# Reading a nanobody interface on a bacterial Rieske protein

The target is a bacterial Rieske domain-containing protein, or possibly one domain of it. The nanobody sits against several of its strands and both ends of its chain.

Target sequence: MSVDVGALDDFVVGEPRQLHVADKVLVGVRIDDEVFVLDDRCSHEEFPLSEGTVDLYSCEIECARHGAMFRLRDGEPMSLPATKPVGYYEVAIRDGRVEVFVP

Starting nanobody: QVQLQESGGGLVQAGGSLRLSCAVSGSIFRIYLLDWYRQAPGKQRELVASLDLYGRTDYADSVKGRFTITRDNAKNTVYLQMNSLKPEDTAVYYCHAFAALSPRTNEAYDYWGQGTQVTVSS

Predicted starting complex, target first:
Amino acid sequence: MSVDVGALDDFVVGEPRQLHVADKVLVGVRIDDEVFVLDDRCSHEEFPLSEGTVDLYSCEIECARHGAMFRLRDGEPMSLPATKPVGYYEVAIRDGRVEVFVP
Amino acid sequence: QVQLQESGGGLVQAGGSLRLSCAVSGSIFRIYLLDWYRQAPGKQRELVASLDLYGRTDYADSVKGRFTITRDNAKNTVYLQMNSLKPEDTAVYYCHAFAALSPRTNEAYDYWGQGTQVTVSS
Repeated sequence: MSVDVGALDDFVVGEPRQLHVADKVLVGVRIDDEVFVLDDRCSHEEFPLSEGTVDLYSCEIECARHGAMFRLRDGEPMSLPATKPVGYYEVAIRDGRVEVFVP
Repeated sequence: QVQLQESGGGLVQAGGSLRLSCAVSGSIFRIYLLDWYRQAPGKQRELVASLDLYGRTDYADSVKGRFTITRDNAKNTVYLQMNSLKPEDTAVYYCHAFAALSPRTNEAYDYWGQGTQVTVSS
């Protein structure tokens, strides 16, 4: 199923945005004309990724608690202390609206 | 350019079965939805069956239990198996895809086939 989470223009490039989709809390990050959506909880400490920092060059998000890095394209951990991925969700943009597909 | 080609429509007696096919071709990066719609004379086009990229299906109440949507990923083909057909199922059936053409953006577009006529006689 898909859920409309807002206009693309409302996503500020590089600024994480917390999203509430069905019974999940997710984080959306815009880079250029793409939006990436992950679970909003760092797999290491369950701290909100939406409070972290985005590295636009590497396409990664840093958990604010312990500095763990996750790749935005697939949620893979890129640095310790994280060793497990965070959930990743497919996204489409329709007529300037961001739609998130949830399993 | 993306093209959707329906086949399998025709005339069938009530209680019979038909299998519609839709071949999806062209340069496609990702298909988010593959659907079947239908439009009877004098009525609005309505969703009949939907299949998303996670394999989840949804059906109109009027066809639930009688119709089944499936996909052959290797052939980029979606099917609609229609069983226990009724005269009320008479319509033009349209294949629909919601798909992105490029990995550089999440932009996706709606693509439609030309339609195939299904006629169910009493």

The site takes in target M1, L8, D33 to F36, Y88 to R94 and F101 to P103. Numbering runs sequentially along each chain, not by an antibody scheme. All structures and binding outcomes here come from computation, and none has been measured. Each variant is made from and compared with the current lead, initially the starting nanobody. Changes always refer to the binder.

## F98Y/N106V/E107W

Q: In CDR3, F98 rests on target A92, R94 and F101, N106 hydrogen-bonds to the backbone of target V35, V91 and I93, and E107 lies against I93. What follows from F98Y/N106V/E107W?

A: Predicted binding is much weaker, and the lead stands. No reliable pose emerges. Valine cannot form side-chain hydrogen bonds, a plausible cost, though no change is tested alone.

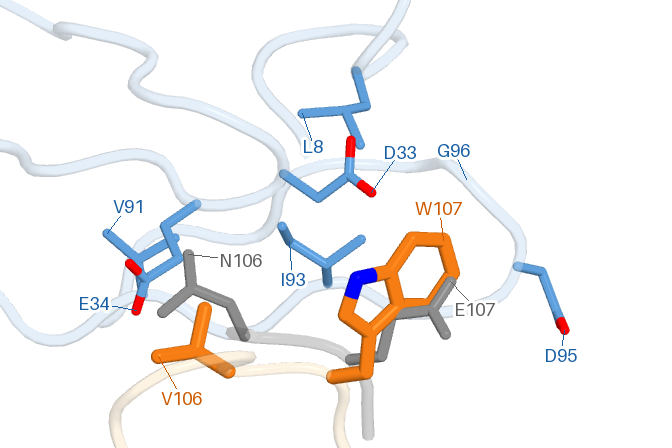
N106V/E107W near target E34, V91 and I93, with old side chains gray, new ones orange and target residues blue. In every panel, a dashed line is a polar contact in that particular model; the text goes by what most predictions agree on, which may be fewer bonds.

## D52Y/N106W

Q: D52 in CDR2 hydrogen-bonds to the backbone of target M1, while N106 nestles against target E34 and V91 to I93. How do aromatic replacements fare?

A: The calculation strongly disfavors them. The binder's placement is uncertain, but large rings may not fit where short polar groups approached the target backbone.

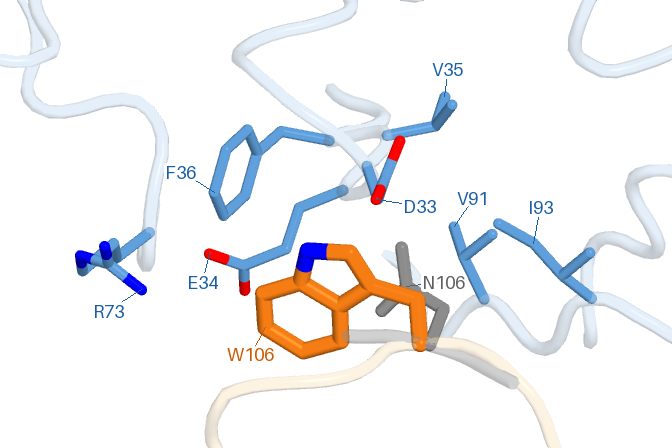
N106W, overlaid on the lead's pose, near target E34, V35 and V91.

## D52R/P103S/A108E

Q: D52 bonds to target M1. In CDR3, binder P103 grazes target E34, and A108 pairs backbone to backbone with target I93. What does D52R/P103S/A108E do?

A: It is far inferior by the score, with no dependable pose. Glutamate retains the backbone atoms that pair with I93, so any harm at 108 probably comes from size or charge.

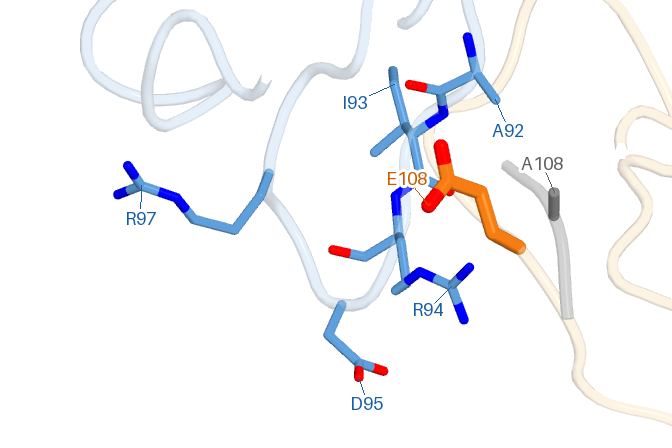
A108E, overlaid on the lead's pose, near target I93, R94 and D95.

## F98Q/N106Y/E107W

Q: F98 contacts target A92, R94 and F101, and both N106 and E107 touch target I93. What if they become glutamine, tyrosine and tryptophan?

A: Predicted binding weakens sharply. New contacts cannot be assigned, though glutamine may be too polar for the patch around F101, and tyrosine too bulky at 106.

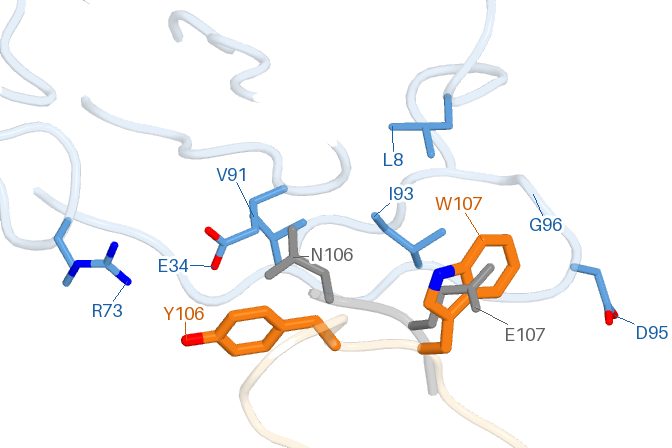
N106Y/E107W beside target L8, E34, V91 and I93.

## Y32F/A108R

Q: Y32 in CDR1 lies on target V91, A92 and F101 and bonds to the V91 backbone. A108 pairs with target I93. How does Y32F/A108R compare?

A: The variant is heavily disfavored by the calculation and has no settled pose. Phenylalanine lacks the hydroxyl, and arginine brings bulk and like charge near target R94, but their effects cannot be separated.

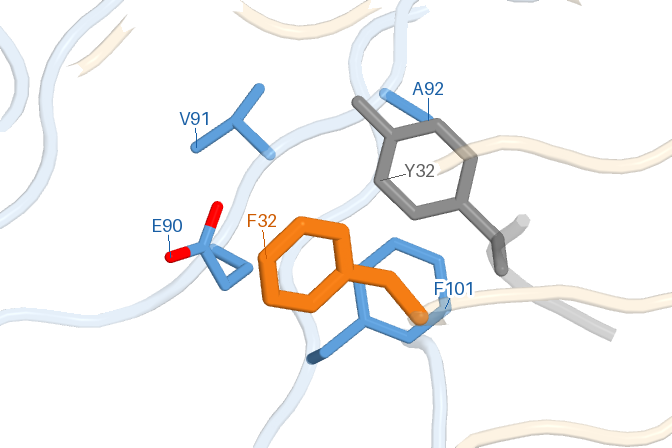
Y32F beside target E90, V91, A92 and F101.

## F98W/P103L/A108M

Q: F98 covers target A92, R94 and F101, binder P103 brushes target E34, and A108 bonds to target I93. What comes of larger hydrophobic residues at all three?

A: By the score, the result is far inferior. The model cannot place it with confidence, perhaps because added bulk at 98 or 108 crowds the target strand.

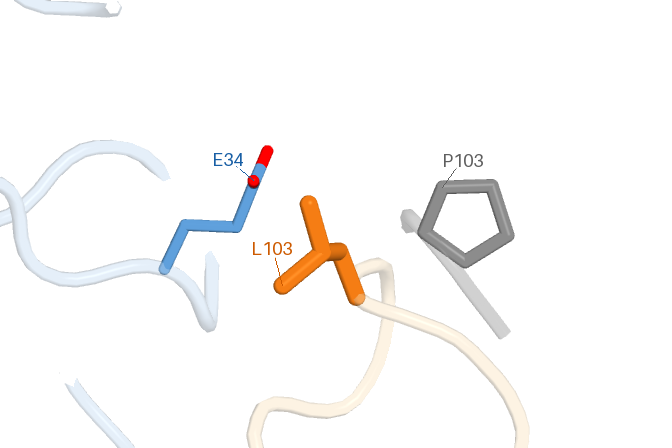
Binder P103L, overlaid on the lead's pose, near target E34.

## R30H/L53H/R104S

Q: R30 in CDR1 forms a salt bridge with target E90, L53 in CDR2 touches target E90 and F101, and R104 in CDR3 skims target E34. What is the effect of R30H/L53H/R104S?

A: Binding is predicted to be much weaker, and the pose is unresolved. Histidine, being polar and mostly neutral, probably replaces neither arginine's charge nor leucine's greasy surface.

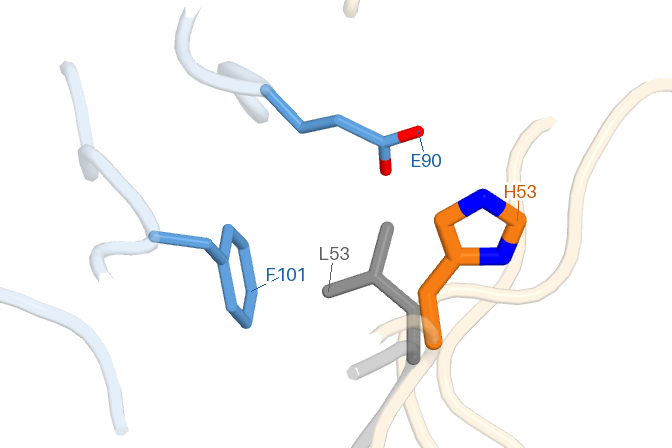
L53H beside target E90 and F101.

## L53A/Y54L/A108E

Q: L53 contacts target E90 and F101. Y54 bonds to their backbones and lies along target F101 to P103, while A108 pairs with target I93. How does L53A/Y54L/A108E fare?

A: The calculation disfavors it by a wide margin and gives no trustworthy pose. Smaller CDR2 side chains may leave F101 poorly covered, although A108E is also a suspect.

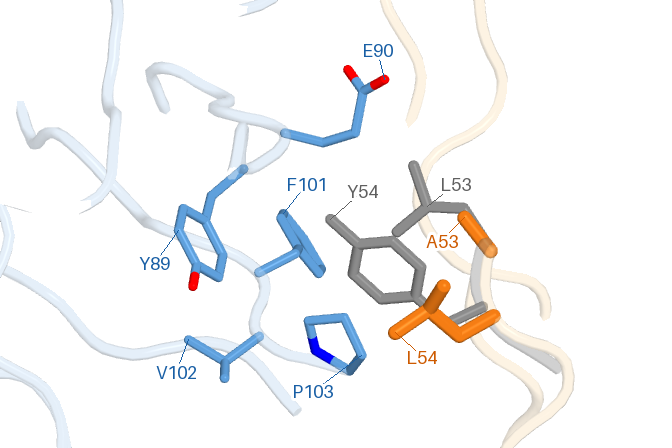
L53A/Y54L, overlaid on the lead's pose, near target E90 and F101 to P103.

## D52V/F98W/R104K

Q: D52 bonds to target M1, F98 meets target A92, R94 and F101, and R104 hardly reaches target E34. What happens with valine, tryptophan and lysine in their places?

A: This variant is far inferior by the score. Its contacts are uncertain, but lost polarity at 52 or extra bulk at 98 seems a likelier cause than the conservative change at 104.

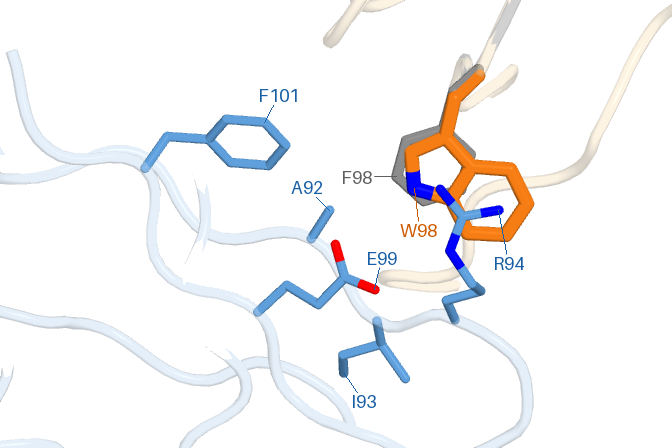
F98W, overlaid on the lead's pose, near target A92, R94 and F101.

## L53G/Y54R

Q: L53 and Y54 both contact target E90 and F101, with Y54 extending to target V102 and P103. What do glycine and arginine do here?

A: Much weaker binding is predicted, without a clear pose. Only these neighbors change, suggesting that at least one supplies important packing. Glycine may also loosen the loop.

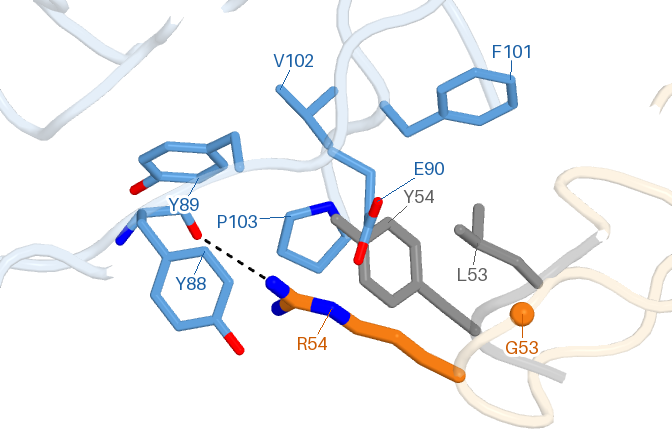
L53G/Y54R beside target E90 and F101 to P103.

## Y32W/Y54F/T105I

Q: Y32 bonds to the target backbone at V91, and Y54 at E90 and F101. T105 in CDR3 lightly touches target D33 and E34. How does Y32W/Y54F/T105I compare?

A: It is strongly disfavored by the calculation, so the starting nanobody remains the current lead. With no reliable pose, an oversized ring at 32 and the missing hydroxyl at 54 are only possible explanations.

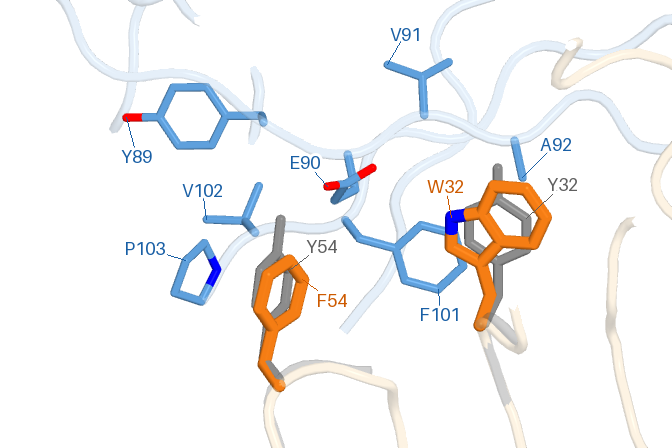
Y32W/Y54F, overlaid on the lead's pose, near target E90, V91 and F101.

## A100R/N106Q/E107Y

Q: In CDR3, A100 has no lasting target contact, N106 bonds to the backbone of target V35, V91 and I93, and E107 leans on I93. What does A100R/N106Q/E107Y bring?

A: Predicted binding is stronger, and this variant becomes the current lead. Q106 keeps the bonds to V35 and I93 but not V91, Y107 rests on I93, and R100 just reaches target E90 and V91. Binder Y32 loses its packing against V91.

Glutamine plausibly preserves the amide's role, while tyrosine may suit hydrophobic I93 better than glutamate does. The more positive charge could also help on this acidic target, but no single change can be credited.

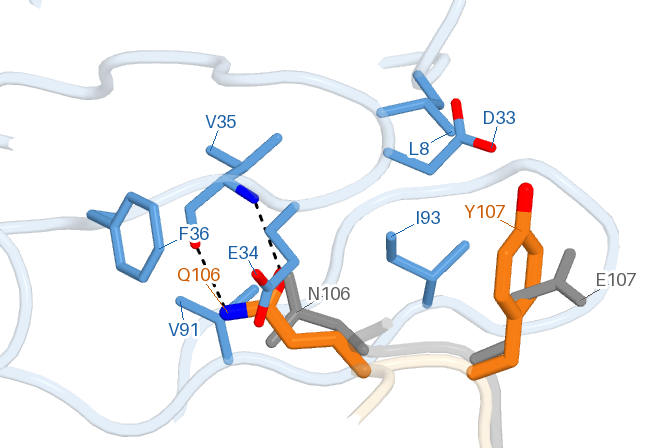
N106Q/E107Y beside target E34, V35, V91 and I93.

## Y54F/F98W/A108D

Q: Y54 now bonds to the target F101 backbone and lies along F101 to P103. F98 touches target A92, R94 and F101, and A108 pairs with target I93. What follows from Y54F/F98W/A108D?

A: The variant is far inferior by the score and cannot be placed reliably. The lost hydroxyl, the larger ring or the new charge beside the paired backbone could each be responsible.

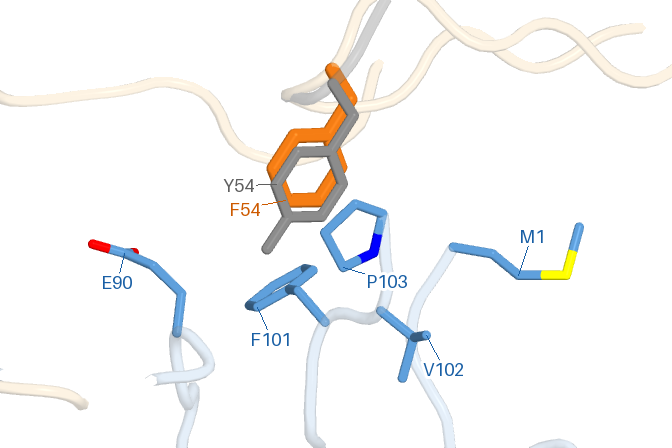
Y54F beside target E90 and F101 to P103.

## R30G/Q106G/A108E

Q: R30 bridges to target E90, Q106 bonds to target V35 and I93, and A108 also bonds to I93. What if the first two become glycine and the third glutamate?

A: Predicted binding is far weaker, and no firm pose results. Glycine removes the salt-bridging and amide side chains, which probably costs anchoring in both CDR1 and CDR3.

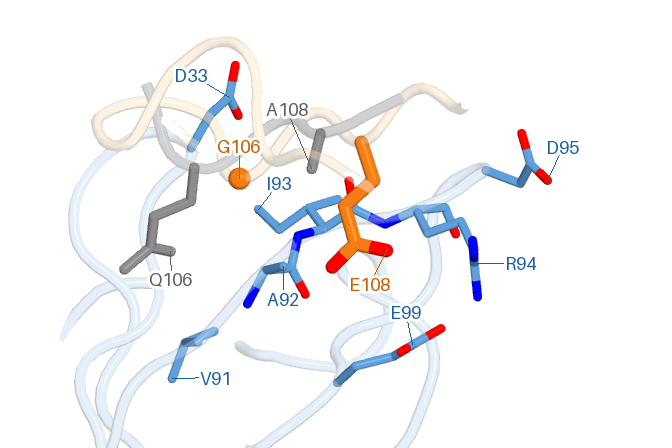
Q106G/A108E, overlaid on the lead's pose, near target V91, I93 and R94.

## Y32F/D52I/R100Y

Q: Y32 bonds to target V91 and touches target A92 and F101, D52 bonds to target M1, and R100 grazes target E90 and V91. How does Y32F/D52I/R100Y fare?

A: The calculation strongly disfavors it, leaving the lead unchanged. F32 contacts target E90 to A92 and F101 without the hydrogen bond, I52 only brushes M1 and F101, and Y100 stays marginal. Binder R56 loses its bond to the target V102 backbone. Lost CDR2 hydrogen bonds, or lost positive charge near E90, may explain the decline.

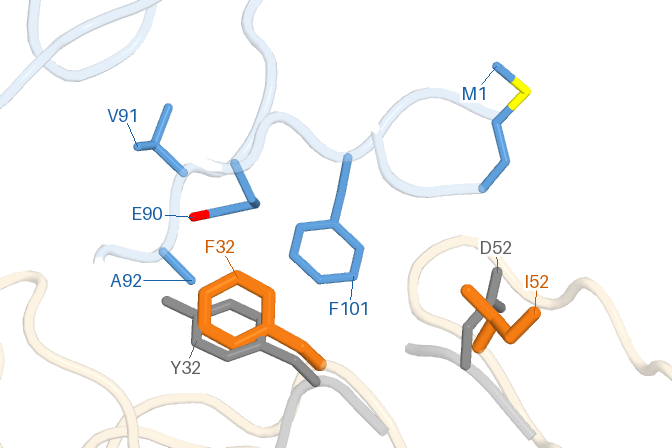
Y32F/D52I beside target M1, V91 and F101.

## D52N/A108S

Q: D52 bonds to the target M1 backbone, and A108 pairs with target I93. What do asparagine and serine do in their places?

A: The variant is superior by the score and becomes the current lead. N52 bonds to the target V102 backbone instead of M1, and S108 keeps the I93 pairing. Binder Y32 and Y54 gain packing against target E90, as does binder D110 against target R94. However, Y54 loses its bond to target F101, and binder R56 its bonds to target V102 and P103.

Unlike aspartate, asparagine can donate a side-chain hydrogen bond to a backbone carbonyl, which may help. The mixed gains and losses do not settle the cause.

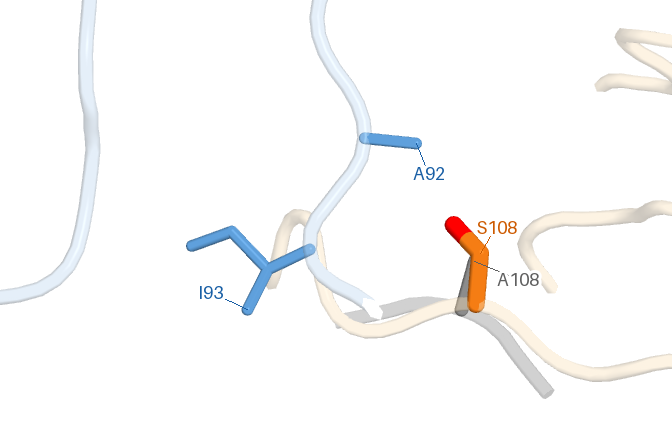
A108S beside target A92 and I93.

## Y32L/D58E/F98L

Q: Y32 touches target E90, A92 and F101 and bonds to V91. D58 in CDR2 scarcely reaches target M1, and F98 lies on target A92, R94 and F101. What comes of Y32L/D58E/F98L?

A: The calculation favors it, and all three changes are kept. L32 holds on to A92 and F101, L98 to R94 and F101, and E58 settles against M1. Elsewhere, binder N52 and R56 gain backbone bonds to target M1 and P103 respectively, and R100 forms a salt bridge with target E90.

Smaller leucines may let the loops seat better, and glutamate's extra length may help it reach M1. The bond from position 32 to V91 is evidently dispensable in this combination.

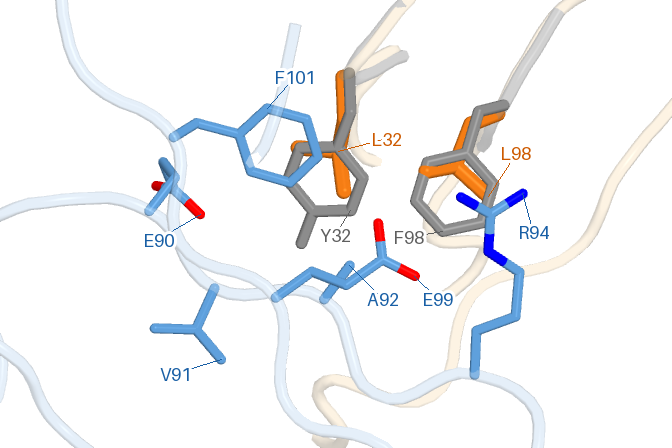
Y32L/F98L beside target A92, R94 and F101.

## The resulting nanobody

The best design carries Y32L/D52N/D58E/F98L/A100R/N106Q/E107Y/A108S. Its predicted binding is far stronger than the starting nanobody's, and its interface is modelled with confidence.

Final sequence: QVQLQESGGGLVQAGGSLRLSCAVSGSIFRILLLDWYRQAPGKQRELVASLNLYGRTEYADSVKGRFTITRDNAKNTVYLQMNSLKPEDTAVYYCHALARLSPRTQYSYDYWGQGTQVTVSS

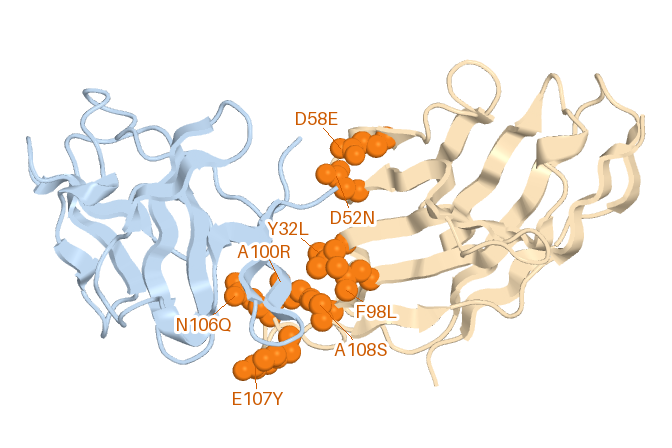
The final complex, with the target pale blue, the binder pale orange and side chains that differ from the start as orange spheres.

## What this target wants from a binder

The predictions favor hydrophobic cover for target F101, supplied by binder L32, L33, L53, Y54 and L98. Complementary charges flank it, with binder R30 and R100 meeting target E90, and binder D110 meeting target R94.

They also favor polar partners for exposed target backbone. In CDR3, that means an amide at 106 reaching target V35 and a small residue at 108, both pairing by backbone with target I93 while Y107 rests against it. In CDR2, N52, Y54 and R56 supply hydrogen bonds, and E58 contacts target M1.

The disfavored variants suggest avoiding tryptophan at 32 or 98, hydrophobic or bulky residues at 52, loss of the amide at 106, and large or charged residues at 108. They also argue for keeping R30, L53 and Y54. Because every variant combines changes, these preferences remain inferences.